Client: The target is a carrier domain-containing protein from Nocardioides, possibly just one domain: MESLVDVMRVVVEPAVRAVLTDRELTSMHLTRDQLGGYSLSLVAVGETFQDWVVQDGVPHLTLADWRERLRSNLVDFVAESGFGWGQDREHGPLG

The starting nanobody is: EVQLVESGGGVVQPGGSLRLSCAASGFTRGSSEMYWYRQAAGIERELIASITRRGWTMYVDSVKGRFTISRDNSENTMYLQMNSLRAEDTGLYYCAKREGGNLPPSISGLSGFAVWGQGTLVTVSS

A model of the two together, with the target as the first chain:
């Protein structure tokens, strides 16, 4: 299993920064769970996003694969949020 | 208020194929990721595949290369094409959807999911 530092640096930070601005991100917390995976919890403009980001119980995906999955889920989260409703953040933050 | 209904289960011979469907109705905020789980007799439900709204897919090793997950967002329906079926694929197949974000699934599988279907039975008999 990858270290917490590697998961944060290669998966979480790049995916989050590709979708959210510093102003929008209120808090972010990455924890290791008992099943050998990592869980992400973050708050953006009063709305909570939670996801799993690396997990032993699924195919051995590369860190880049996990980063792209997280980025895709964050794009959907923003598009359905109050602060980002209707925005397509596939190409980065709009604000 | 979100409802999921699975269909397409049945009895097939080893090496055969089946296509399962999961029709979703209603709406929830947050994540649109959908999942297929299966449950063999005496075992907890296990994740087998997932798909995001934008079509990014993930499979566990035991089904990779044999199963294909897809979705039709205009019909709010998810599919699982199962090829090269084996006896160990026998079980109840459930679709699932999260509310309020993509909460991590546990391998034992029910925490954090808001919505499950009733399941469709797949029997692979020799």

Where do they meet?

Consultant: The binder covers a helical face bearing target R69, D76 and E80, and neighbouring strands bearing E47, Q50, D51 and W52. Numbering is sequential along each chain, not by an antibody scheme. All structures and binding outcomes here are computed, not measured.

Client: Summarise what R54→T in CDR2 does to binding.

Consultant: Predicted binding is essentially unaltered. A salt bridge to target E90 gives way to a hydrogen bond with S72 and packing against V75, perhaps an even trade. The parent sequence stays.

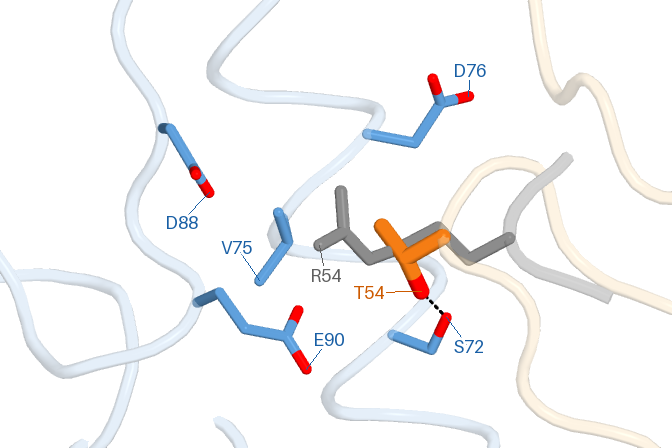
R54→T near target S72, V75 and E90, with the old side chain gray, the new one orange and target residues blue. The close-ups each come from a single predicted structure, whose polar contacts are dashed; the discussion ignores those that don't recur across predictions.

Client: Do R29→L and L103→E bring stronger binding than the parent sequence?

Consultant: No, predicted binding weakens. Leucine cannot keep the CDR1 arginine's salt bridge to target E47 or its hydrogen bond to the E80 backbone. Binder L103 has no stable contact to lose, but the candidate cannot be placed reliably, so either change may be responsible.

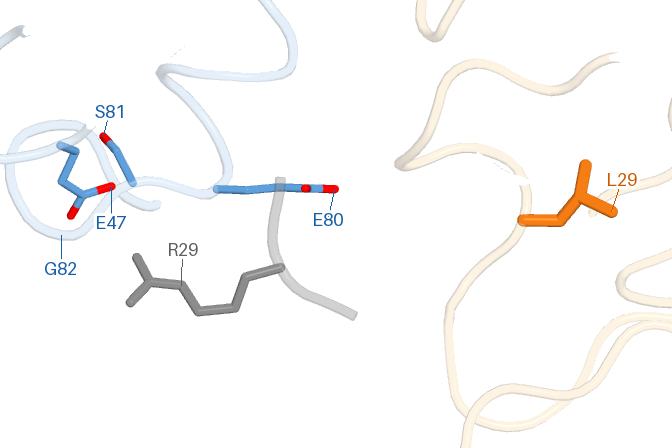
R29→L laid onto the earlier pose, near target E47 and E80.

Client: How's binding affected by E33→Y with R53→K?

Consultant: Negatively, in the prediction. In the parent sequence, E33 pairs with target R69, and R53 with target E80. Lysine keeps its position's charge while tyrosine does not, a possible cause, though the new pose is uncertain.

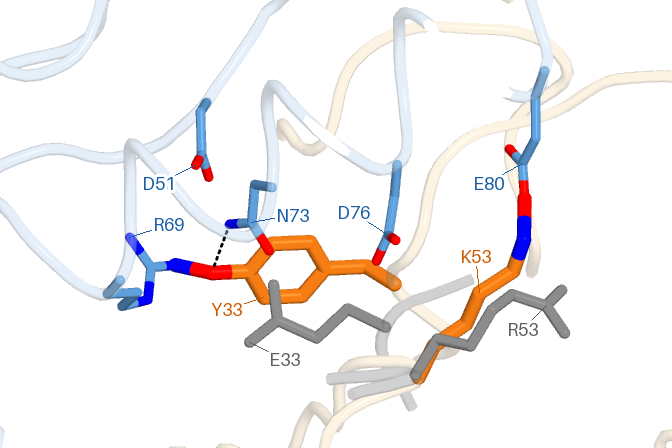
E33→Y and R53→K near target R69, D76 and E80.

Client: Is P104→I in CDR3 an improvement?

Consultant: No, modelled binding is neither better nor worse. Isoleucine keeps the contact with target W52 and adds Q50. The pose shifts, gaining a salt bridge from binder R98 to target D51 but losing binder N102's contacts, which may cancel out.

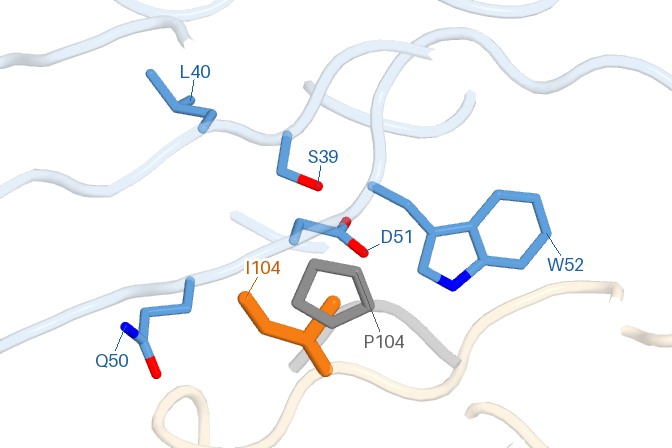
P104→I near target Q50 and W52.

Client: What is the consequence of S106→Y?

Consultant: Much the same predicted binding. This CDR3 serine only grazes target L35, and tyrosine finds no lasting partner, so its ring seems to add little.

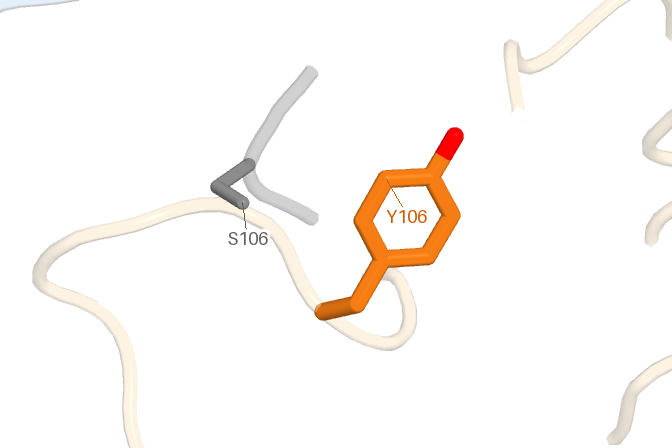
S106→Y, with the old binder laid onto the new pose.

Client: Do S32→G and R53→F strengthen binding?

Consultant: Yes, stronger binding is predicted, and this candidate becomes the parent sequence. F53 still rests against target D76 but gives up the salt bridge to E80, which gains contacts from binder R29 and S31. Glycine makes no stable contact but may let CDR1 settle differently. Neither change can be credited alone.

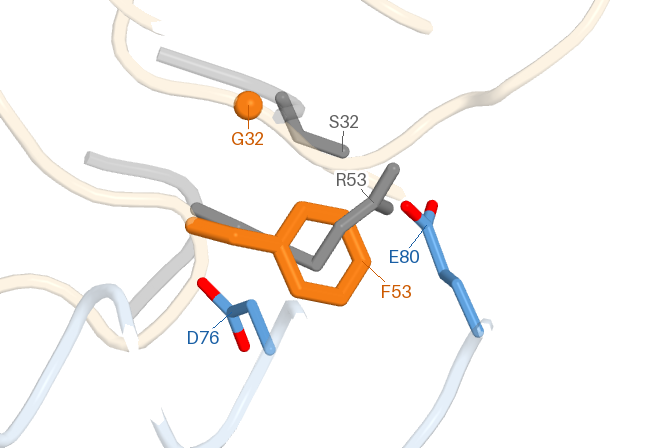
S32→G and R53→F near target D76 and E80.

Client: How do Y35→E and W56→Q affect binding?

Consultant: Negatively, by prediction, leaving no dependable pose. Binder W56 lies against helix residues D65 and R69 of the target, while binder Y35 just brushes R69. Losing the broad tryptophan ring plausibly costs packing, although the added charge may also matter.

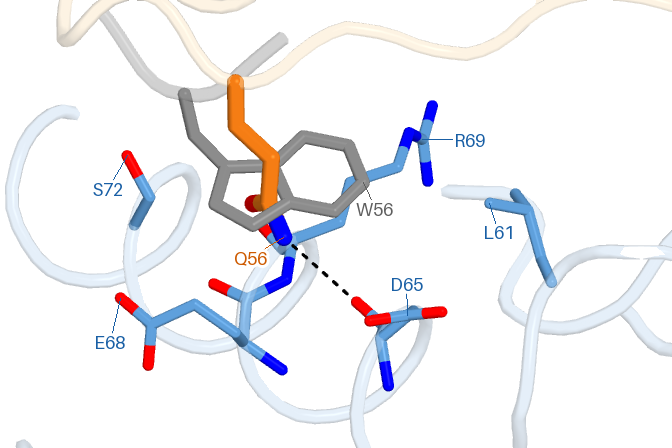
W56→Q near target D65 and R69.

Client: Does E33→W with P105→I represent an improvement?

Consultant: No, a large predicted regression. Tryptophan cannot form E33's salt bridge to target R69, and replacing the proline that sits against target W52 may loosen CDR3. The new contacts are too uncertain to read.

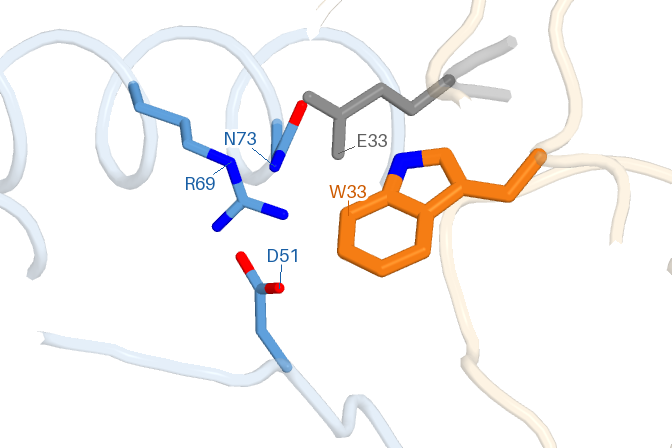
E33→W near target D51, R69 and N73.

Client: Sum up the effect of G30→F in CDR1.

Consultant: Enhanced binding is predicted, and the change is carried forward. The contacts don't explain it: glycine only skims target E80, phenylalanine has no consistent partner, and binder S31 loses a backbone hydrogen bond to E80.

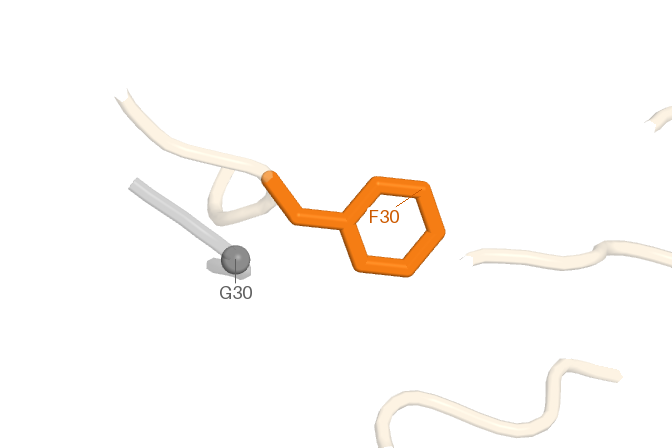
G30→F, with no target residue close enough to draw.

Client: Does E33→Y with L103→S bind more strongly than the parent sequence?

Consultant: No, predicted binding weakens sharply, with no trustworthy pose. The charge pairing with target R69 is again removed, along with a leucine lightly touching target W52 and R69. Suspicion falls on losing E33, though it changes only alongside other residues.

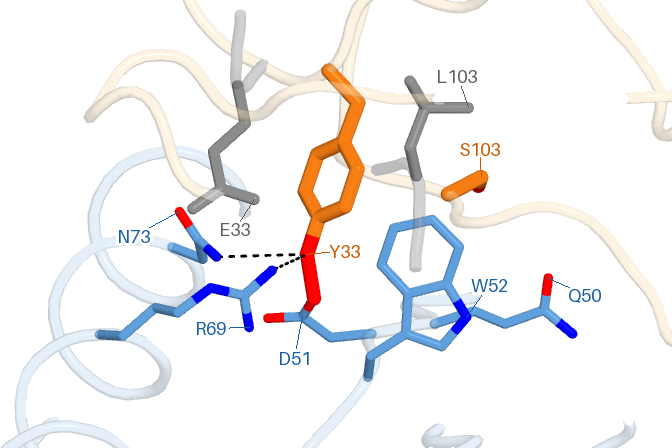
E33→Y and L103→S near target D51, W52 and R69.

Client: How's binding affected by W56→D and L103→F?

Consultant: Very negatively, as modelled. Tryptophan covers target D65, E68 and R69, whereas aspartate scarcely reaches S72 and may be repelled by the nearby acids. F103 gains packing against target Q50 and W52, but the pose shifts, and binder T52 and F53 lose their helix contacts.

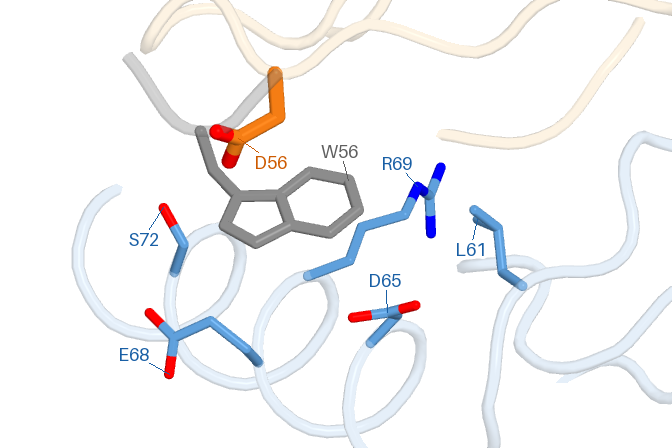
W56→D near target D65, E68, R69 and S72.

Client: Is W56→F with G100→R an improvement?

Consultant: Yes, a predicted improvement, and both join the parent sequence. F56 preserves the packing against target D65, E68 and R69, suggesting a smaller aromatic ring suffices. Where glycine has no stable contact, R100 in CDR3 forms salt bridges with target E47 and E80, lies against F77 and hydrogen-bonds to its backbone. That looks like the source of the gain, but the changes come together.

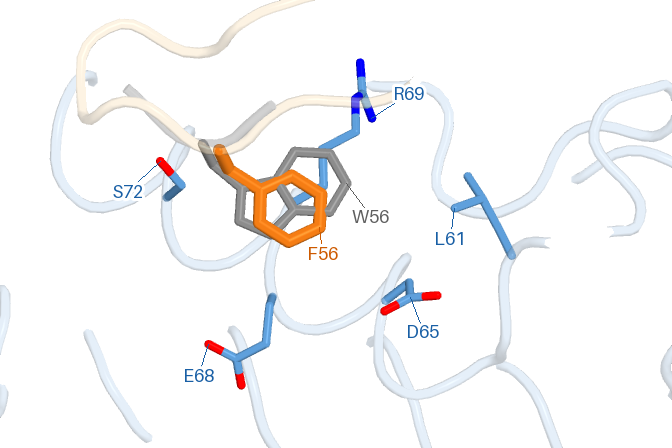
W56→F near target D65, E68 and R69.

Client: Summarise the consequence of S31→H with P104→N.

Consultant: Greatly reduced predicted binding. N104 still touches target W52, but loses proline's packing against D51 and the backbone hydrogen bond to W52. H31 presses against target D76 and E80, while binder G32 and R100 each lose a hydrogen bond. Since isoleucine is tolerated at 104 in an earlier candidate, polarity there or bulk at 31 may be the problem.

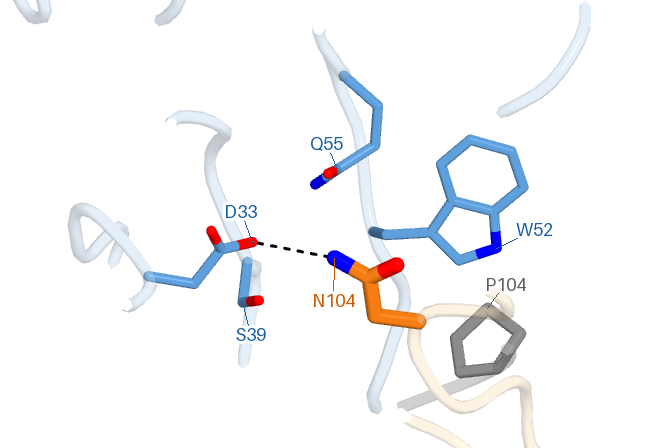
P104→N near target W52 and Q55, with the old binder laid onto the new pose.

Client: Do R98→Q and R100→S bring about stronger binding?

Consultant: No, computed binding is far weaker. These CDR3 arginines supply salt bridges to target D51, E47 and E80. Their neutral replacements only brush Q50 and E80, so lost charge pairing is a likely cause.

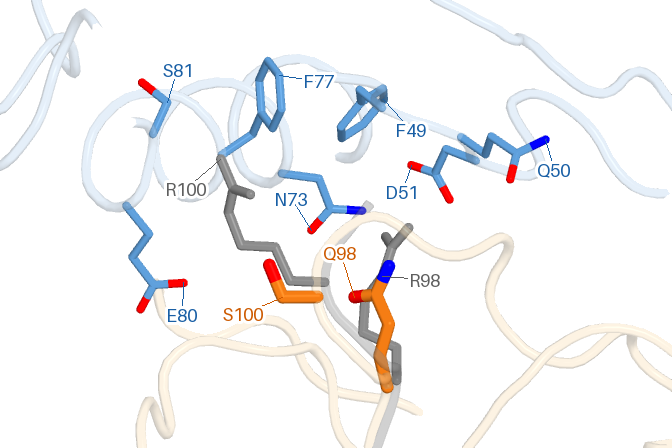
R98→Q and R100→S near target Q50, D51, F77 and E80.

Client: How's binding affected by L103→I?

Consultant: It isn't, really, in the prediction. Isoleucine keeps the packing against target D51 and W52, and meets Q50 through a backbone hydrogen bond instead of packing. The two similar side chains seem interchangeable, and leucine stays.

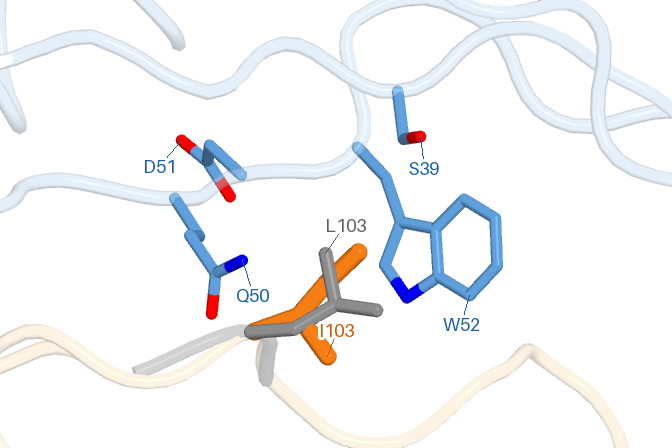
L103→I near target Q50, D51 and W52.

Client: Does R98→H represent an improvement?

Consultant: No, expected binding is neither better nor worse. Histidine loses the salt bridge to target D51 and the hydrogen bond to Q50, but may relieve repulsion from target R69. This points to R100 as the more important arginine, although histidine is not glutamine.

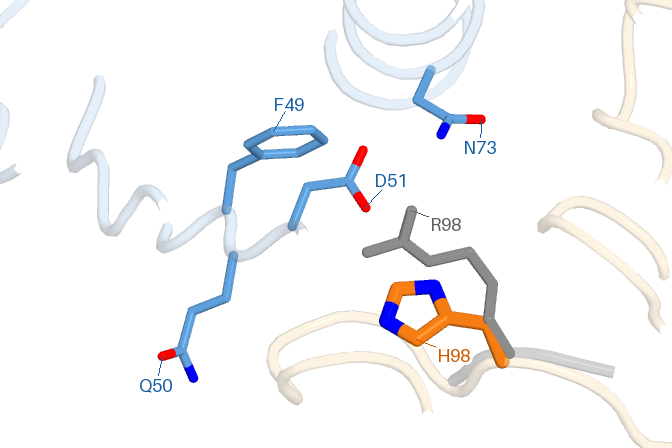
R98→H near target Q50 and D51.

Client: Which candidate ranks best overall?

Consultant: The one carrying G30→F, S32→G, R53→F, W56→F and G100→R. It is predicted to bind far better than the start, with moderate confidence in the interface: EVQLVESGGGVVQPGGSLRLSCAASGFTRFSGEMYWYRQAAGIERELIASITFRGFTMYVDSVKGRFTISRDNSENTMYLQMNSLRAEDTGLYYCAKRERGNLPPSISGLSGFAVWGQGTLVTVSS

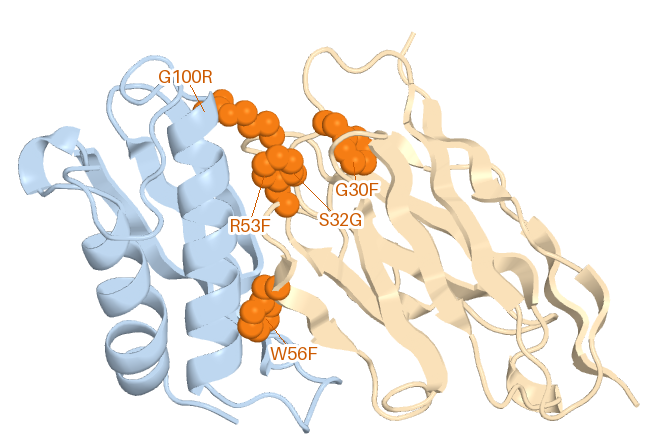
The final complex, with the target pale blue, the binder pale orange and changed side chains as orange spheres.

Client: What does this target want from a binder?

Consultant: The predictions favor arginine at binder position 100, reaching target E47 and E80, glutamate at 33 facing target R69, and an aromatic ring at 56 against the helix. Nonpolar residues at binder 103 and 104 suit the strand around target W52. They also favor binder G32 with F53, and F30 for reasons the contacts leave open. Positions 54, 98 and 106 tolerate the single changes tried.

They disfavor polar or acidic residues at 56, aromatics at 33, losing arginine at 29 or 100, and H31 with N104. Each of those warnings comes from paired changes, so individual blame remains an inference.